# A helical minibinder against a nucleoside deaminase

The starting design is a 64-residue minibinder that lays two helices against a nucleoside deaminase from a Microbacteriaceae bacterium. All structures and effects on binding described here are inferred by computation, not observed in experiments.

Target sequence: MEFKPGDIFTTDEEKMSVAIAEAHLGLSEGGIPIGAALFDKDGVLLGSGHNLRVQQGDASMHGETSAFRNAGRQRSYKNVTLATSLSPCWYCSGLIRQFNIGRLLVGDDINFKGGQDWVQEHGCDVTVMNDPGLIKVMGDFIIANPTLWNEDIGED

Starting binder: NSTEYYLEFAKAQILKQKLLIEEAKKENKKKDAEIREKRLESLKKLSLFFAKEYLKYKEEEAKQ

Modelled complex:
């Protein structure tokens, strides 16, 4: 991945573009196209990642958890923006709540909607962008890969 | 095609940032110009990524 901690992305569209780029990379690797990235108050990239269920055989590595791990230890998340290509599941919403991540950008809450309302009710500033291109990519993936998708959301 | 959209978005932001860098240099704001140059490099990476994805899409289309 060409994006590195320290790169600067200041608008919501720029930040979501990093998450979308991660989703596309994940898809090209044969995985689920869900990406995420963390930014500090100045738009500096802290870390990015994508779903690694297939690539690493690790069900706990969603886009958000992958990005969070790659961002490394931060002293505070109050002023951090998390951009995610898909609405965070309950597990990842718990991560947002536990560390009081200050802002959440959601690329797609059409194909899946998890805990975004819950985190919003408890202090997270949530913006839903519903990018049409991203919705199509995720939607097409779900149609083509229903078993893999159901596995990732705990369904049969 | 969403990769084409994000490529064009990145290109527009690159142009905007180049203009802001020239403005910062005219105002002798060296630190501001340096930060904007780093941001410009980030935008170039974004543009390159989506340009490569767009080319992959066109190559797959040509195989059909």
């Amino acid at each position: 991945m060409e994006f590195k901690p320290g790169d600067i992305f200041t608008t919501d569209e720029e930040k979501m573009s990093v998450a979308i780029a991660e989703a596309h990379l994940g898809l090209s690797e044969g995985g689920i196209p869900i990406g995420a990235a963390l930014f500090d108050k100045d738009g500096v990239l802290l870390g990015s990642g994508h779903n690694l269920r297939v690539q690493q055989g690790d069900a706990s590595m969603h886009g958000e958890t992958s990005a969070f791990r790659n961002a490394g230890r931060q002293r505070s998340y109050k002023n951090v923006t998390l951009a995610t290509s898909l609405s965070p599941c309950w597990y990842c919403s718990g991560l947002i709540r536990q560390f009081n991540i200050g802002r959440l950008l959601v690329g797609d809450d059409i194909n899946f909607k998890g805990g975004q309302d819950w985190v919003q009710e408890h202090g997270c500033d949530v913006t839903v962008m519903n990018d049409p291109g991203l919705i199509k990519v995720m939607g097409d993936f779900i149609i083509a890969n229903p078993t893999l998708w159901n596995e990732d959301i705990g369904e049969d | 095609n969403s990769t084409e959209y994000y490529l064009e978005f990145a290109k527009a932001q690159i142009l905007k940032q180049k203009l802001l860098i020239e403005e910062a240099k005219k105002e002798n704001k060296k630190k501001d110009a340096e930060i904007r140059e780093k941001r410009l490099e980030s935008l170039k990476k974004l543009s390159l990524f989506f340009a490569k994805e767009y080319l992959k899409y066109k190559e797959e289309e040509a195989k059909q």

On the binder's first helix, Ser2 touches target Gly133, Tyr6 meets Ile20 and Asp131, and Phe9 rests against Glu13 and Glu14. On its second, Arg39, Ser42 and Lys45 follow the target's N-terminal loop, while Leu43, Leu46, Phe49 and Phe50 contact the target helix running through Glu14 and His24. Each variant is compared with the baseline, the best design up to that point.

## The second helix and the target's N-terminal region

Problem: What does leucine in place of the binder's Ile35 do?

Solution: The modelled interface is essentially unchanged. Both side chains only graze target Ile8, so rearranging the branches probably matters little. The starting design remains the baseline.

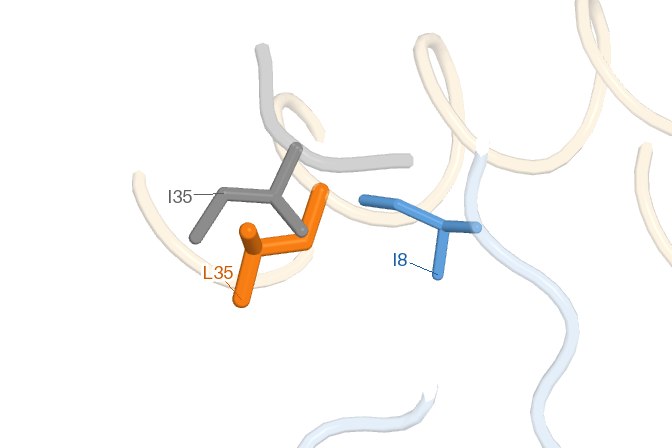
Leucine in place of Ile35 near target Ile8, with the old side chain gray, the new one orange and target residues blue. Throughout, dashed lines are the polar contacts of just the one model drawn; some don't hold up in repeat predictions, and the text doesn't count them.

Problem: How does the binder fare with glutamine in place of Ser42?

Solution: The modelled interface deteriorates sharply, and the variant is dropped. Serine nestles against target Asp7, Ile8 and Phe9 and hydrogen-bonds to the Ile8 backbone. The variant has no reliable placement on the target, perhaps because glutamine is too long for such a close approach.

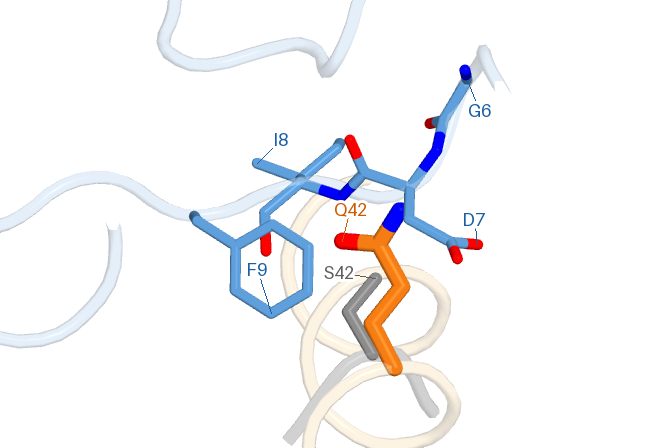
Glutamine in place of Ser42, overlaid on the baseline pose beside target Asp7, Ile8 and Phe9.

Problem: Binder Leu43 lies against target Glu14. What follows from arginine in its place?

Solution: A large deterioration of the modelled interface follows, so leucine stays. Arginine could in principle pair with the glutamate, but no dependable binding arrangement emerges. The site may need compact nonpolar packing more than another charge.

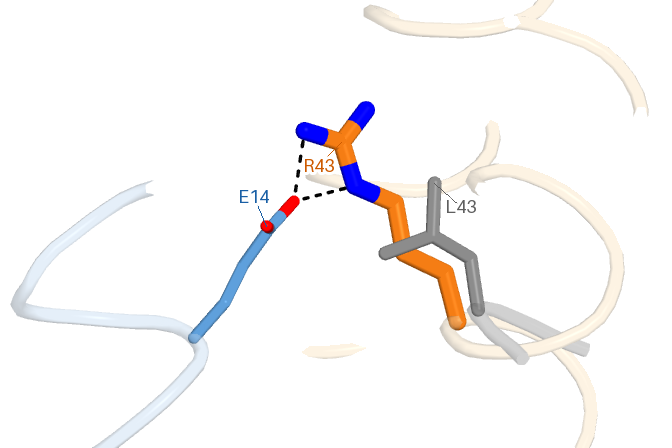
Arginine in place of Leu43, with target Glu14.

Problem: What about tyrosine in place of the binder's Lys45?

Solution: The modelled interface deteriorates greatly, and lysine is kept. It touches target Phe3 and forms a salt bridge with Asp7, despite the like charge of target Lys4 nearby. Tyrosine cannot supply that bridge, which may be why the variant's position is uncertain.

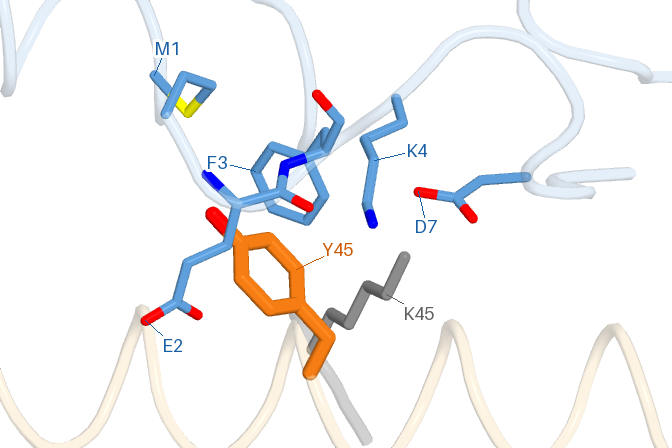
Tyrosine in place of Lys45, overlaid on the baseline pose near target Phe3, Lys4 and Asp7.

## The second helix along the hydrophobic patch

Problem: What is the effect of isoleucine in place of the binder's Leu46?

Solution: The modelled interface holds about level, and the baseline stands. Isoleucine keeps leucine's contacts with target Phe3 and Ser17 and adds Phe9 and Glu14, while binder Arg39 loses touch with Ile8. A hydrophobic side chain of the same size seems to serve equally well.

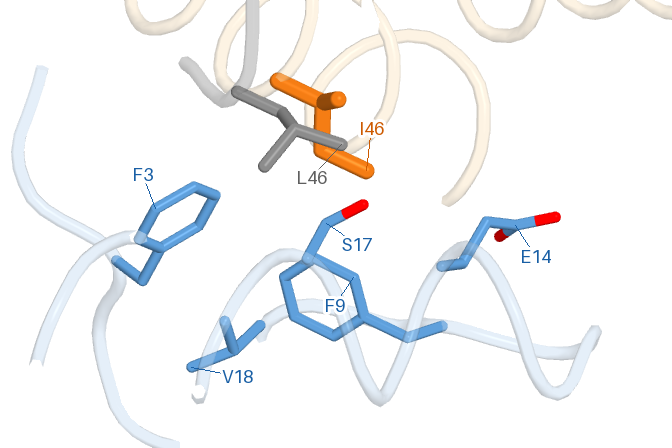
Isoleucine in place of Leu46, among target Phe3, Phe9, Glu14 and Ser17.

Problem: What happens with phenylalanine in place of the binder's Leu48?

Solution: There is no appreciable change in the modelled interface, so the substitution is not adopted. Leucine has no consistent target partner, whereas the ring reaches Met1, and binder Phe50 picks up Ser17. Touching a chain end, which is often mobile, may be worth little.

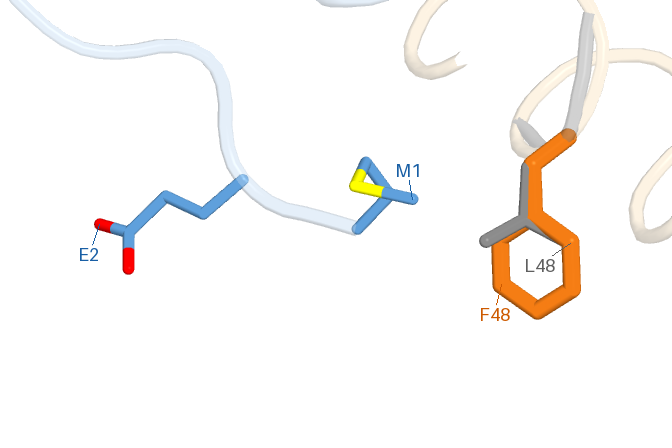
Phenylalanine in place of Leu48, near target Met1 and Glu2.

Problem: How does alanine in place of the binder's Leu46 compare?

Solution: The modelled interface deteriorates, and leucine remains. The variant cannot be positioned with confidence. A lone methyl group probably leaves empty the space that leucine fills against target Phe3 and Ser17.

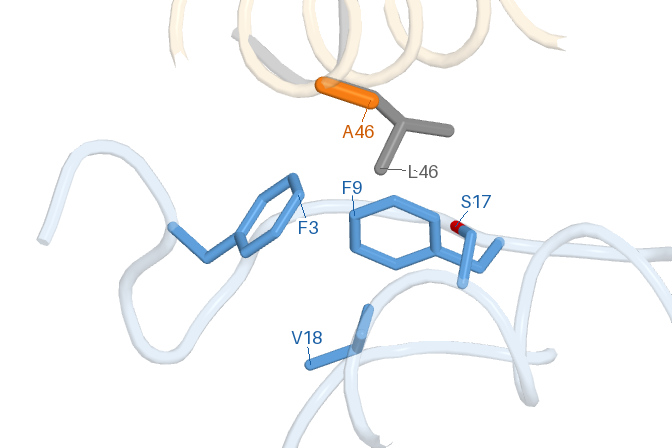
Alanine in place of Leu46, with target Phe3, Phe9, Ser17 and Val18.

Problem: What if the binder carries methionine in place of Ser42 and glutamine in place of Leu46?

Solution: Together they make the modelled interface deteriorate severely, and neither is kept. No trustworthy complex is predicted. Methionine gives up serine's hydrogen bond to the target Ile8 backbone, and glutamine brings a polar group toward target Phe3, but their effects cannot be separated.

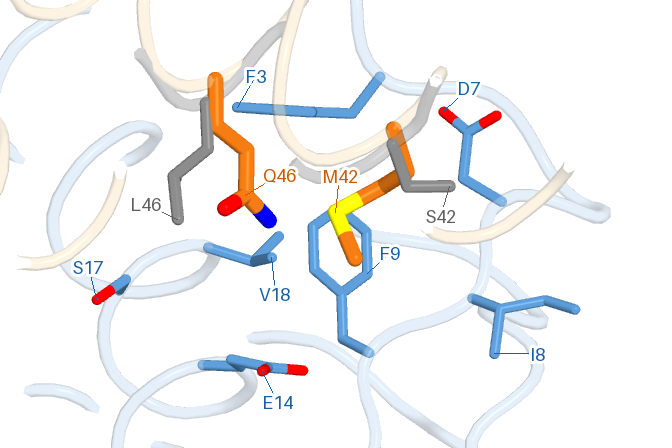
Methionine in place of Ser42 and glutamine in place of Leu46, overlaid on the baseline pose by target Phe3, Asp7, Ile8 and Ser17.

## Where both helices meet the target

Problem: What comes of methionine in place of the binder's Phe9 together with aspartate in place of Ser42?

Solution: The modelled interface deteriorates steeply, leaving the baseline as it is. The variant finds no well-defined seat. It loses the ring that lies against target Glu13 and Glu14 and puts a negative charge near target Asp7, and either could be responsible.

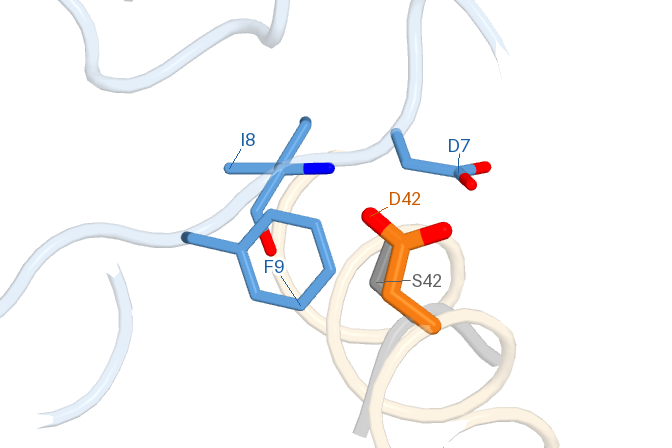
Aspartate in place of Ser42, overlaid on the baseline pose beside target Asp7, Ile8 and Phe9.

Problem: What does lysine in place of the binder's Leu46 bring?

Solution: It brings a major deterioration of the modelled interface and is discarded. With the variant's placement unresolved, a plausible reason is the cost of burying a charge beside target Phe3. The substitutions at this position collectively suggest a need for nonpolar bulk.

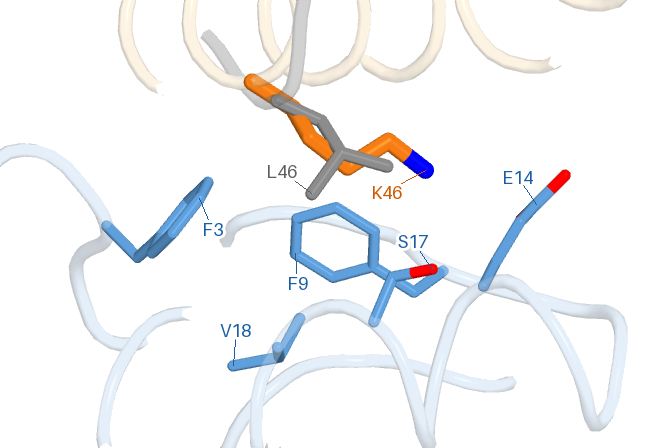
Lysine in place of Leu46, overlaid on the baseline pose among target Phe3, Phe9, Ser17 and Val18.

Problem: How does phenylalanine in place of the binder's Gln13 perform?

Solution: The modelled interface improves greatly, and this variant becomes the baseline. Glutamine only brushes target Glu14, but the ring lies against both Glu13 and Glu14, probably covering the nonpolar stems of their side chains. It takes over these contacts from binder Phe9. Elsewhere, binder Ser2 leaves Gly133 to hydrogen-bond with His24, and Tyr6 gains His24 and Gly133, so a shift of the first helix may contribute.

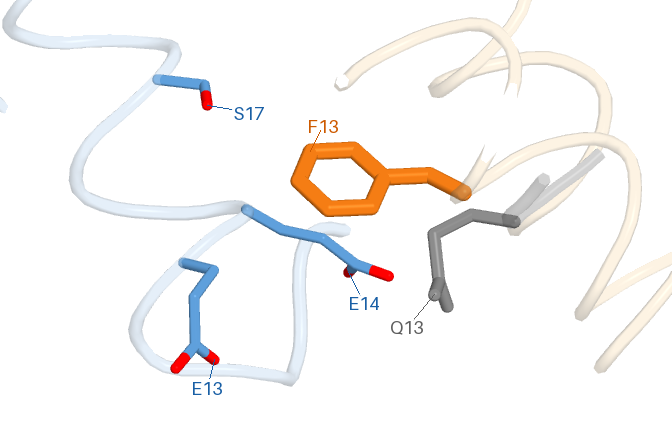
Phenylalanine in place of Gln13, with target Glu13, Glu14 and Ser17.

## The Asp131 region and the Glu14 region

Problem: With Phe13 present, what does tryptophan in place of the binder's Tyr6 do?

Solution: The modelled interface deteriorates drastically, and tyrosine stays. It contacts target Ile20, His24, Asp131 and Gly133, hydrogen-bonding to Asp131 and the Leu134 backbone. The variant has no convincing docked position, possibly because the larger ring cannot reproduce that fit in these surroundings.

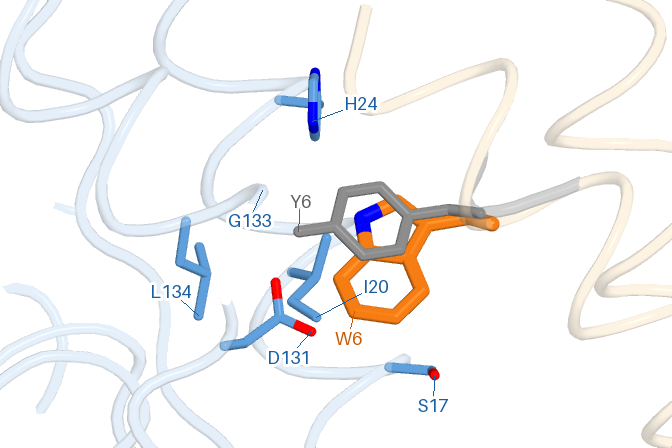
Tryptophan in place of Tyr6, overlaid on the baseline pose near target Ile20, His24, Asp131 and Leu134.

Problem: What results from lysine in place of the binder's Arg39?

Solution: The modelled interface improves, and Lys39 joins Phe13 in the baseline. Like arginine, lysine touches target Ile8 and Thr10, hydrogen-bonds to Thr10 and forms a salt bridge with Glu14. These unchanged contacts do not explain the gain.

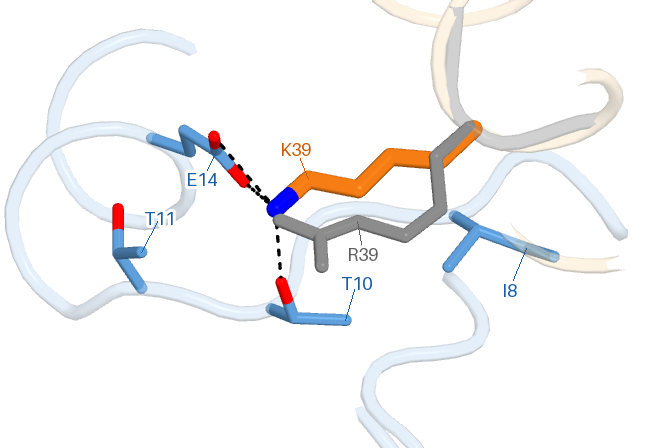
Lysine in place of Arg39, with target Ile8, Thr10 and Glu14.

Problem: On the baseline carrying Lys39, how does tryptophan in place of Tyr6 fare?

Solution: Again the modelled interface deteriorates sharply, and the variant is set aside. Tryptophan now settles against target Ser17, Ile20 and Asp131, but without tyrosine's hydrogen bonds or its contacts with His24 and Gly133. Binder Lys52 also parts from target Glu2. The ring's polar nitrogen appears to lack a target partner in this position.

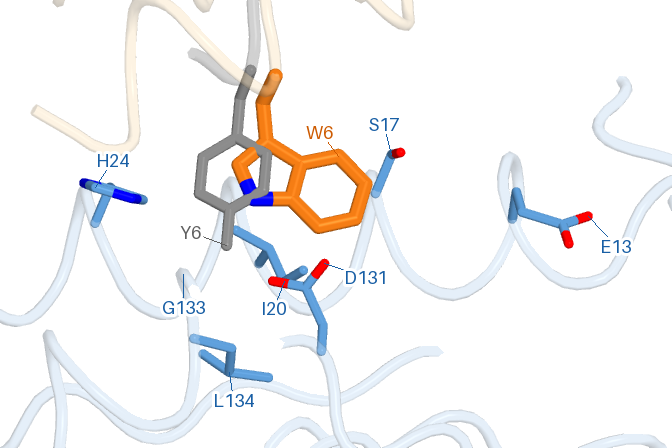
Tryptophan in place of Tyr6, among target Ser17, Ile20, His24 and Asp131.

## The binder's first helix

Problem: What about leucine in place of the binder's Thr3 combined with tryptophan in place of Tyr6?

Solution: With this pair the modelled interface improves, and both enter the baseline. Leucine touches target His24, as threonine does. Tryptophan now hydrogen-bonds to Asp131 and lies against Ile20, Gly133, Leu134 and Val137. Binder Ser2 trades its hydrogen bond with His24 for one to the Gly133 backbone, Tyr5 gains Pro132, and Phe49 loses Leu25.

Since tryptophan without Leu3 does poorly, leucine may help seat the helix so that the large ring reaches this nonpolar surface. Leucine is not tested alone, so the gain belongs to the pair.

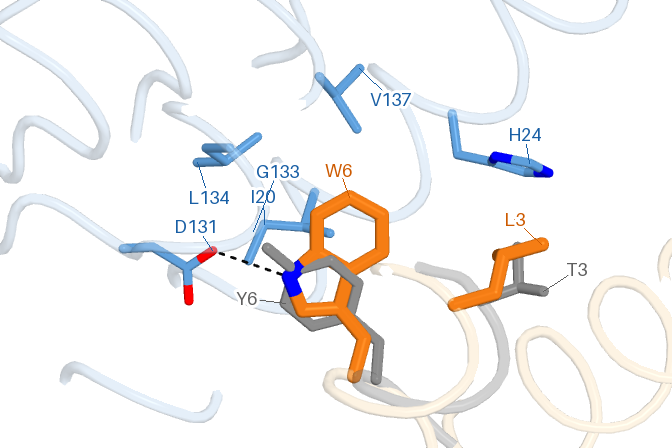
Leucine in place of Thr3 and tryptophan in place of Tyr6, with target Ile20, His24, Asp131, Leu134 and Val137.

Problem: What is the result of arginine in place of the binder's Gln17?

Solution: The modelled interface deteriorates greatly, so glutamine is retained. It has no lasting target contact, and the variant yields no reliable complex, so the contacts leave this loss unexplained.

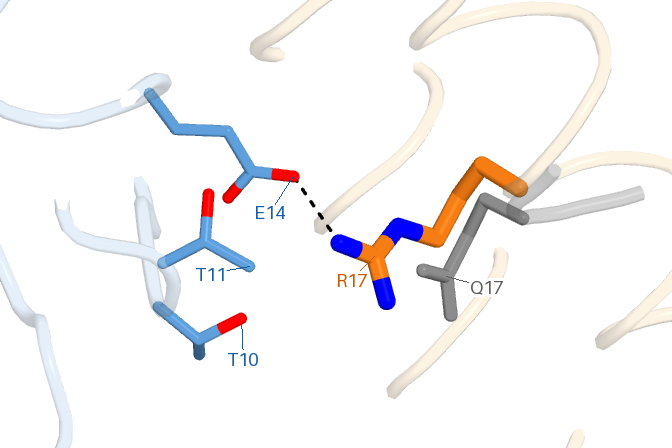
Arginine in place of Gln17, near target Thr10, Thr11 and Glu14.

## What the target wants from a binder

The best design overall carries Leu3, Trp6, Phe13 and Lys39. Its modelled interface is confidently predicted and greatly improved over the start.

Final binder: NSLEYWLEFAKAFILKQKLLIEEAKKENKKKDAEIREKKLESLKKLSLFFAKEYLKYKEEEAKQ

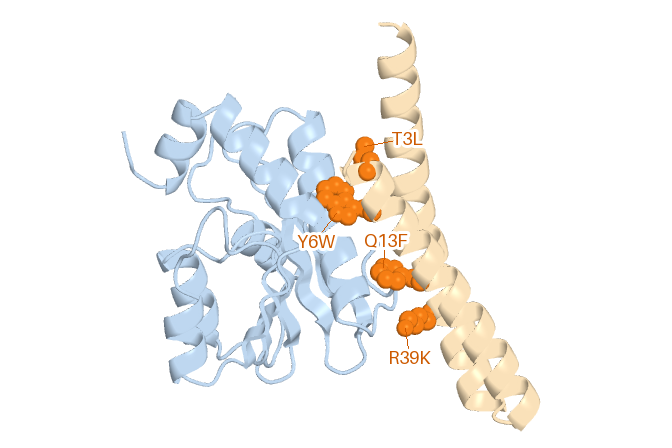
The whole final complex, with the target pale blue, the binder pale orange and side chains that differ from the start as orange spheres.

On the binder's first helix, the predictions favor phenylalanine at 13 against target Glu13 and Glu14. They favor tryptophan at 6, by target Ile20, Asp131 and Leu134, only when leucine occupies position 3; with Thr3, tyrosine does much better.

On the second helix, they favor positive charges at 39, preferably lysine, and at 45, paired with target Glu14 and Asp7 respectively. Small serine suits position 42 against the target's loop backbone, leucine suits 43, and leucine or isoleucine suits 46 beside target Phe3. Binder Phe49 and Phe50 cover the area around target Ala21, though no variant tests them.

The predictions disfavor larger side chains at 42, arginine at 17 or 43, tyrosine at 45, and small or charged residues at 46. The substitutions tried at the peripheral positions 35 and 48 make little predicted difference.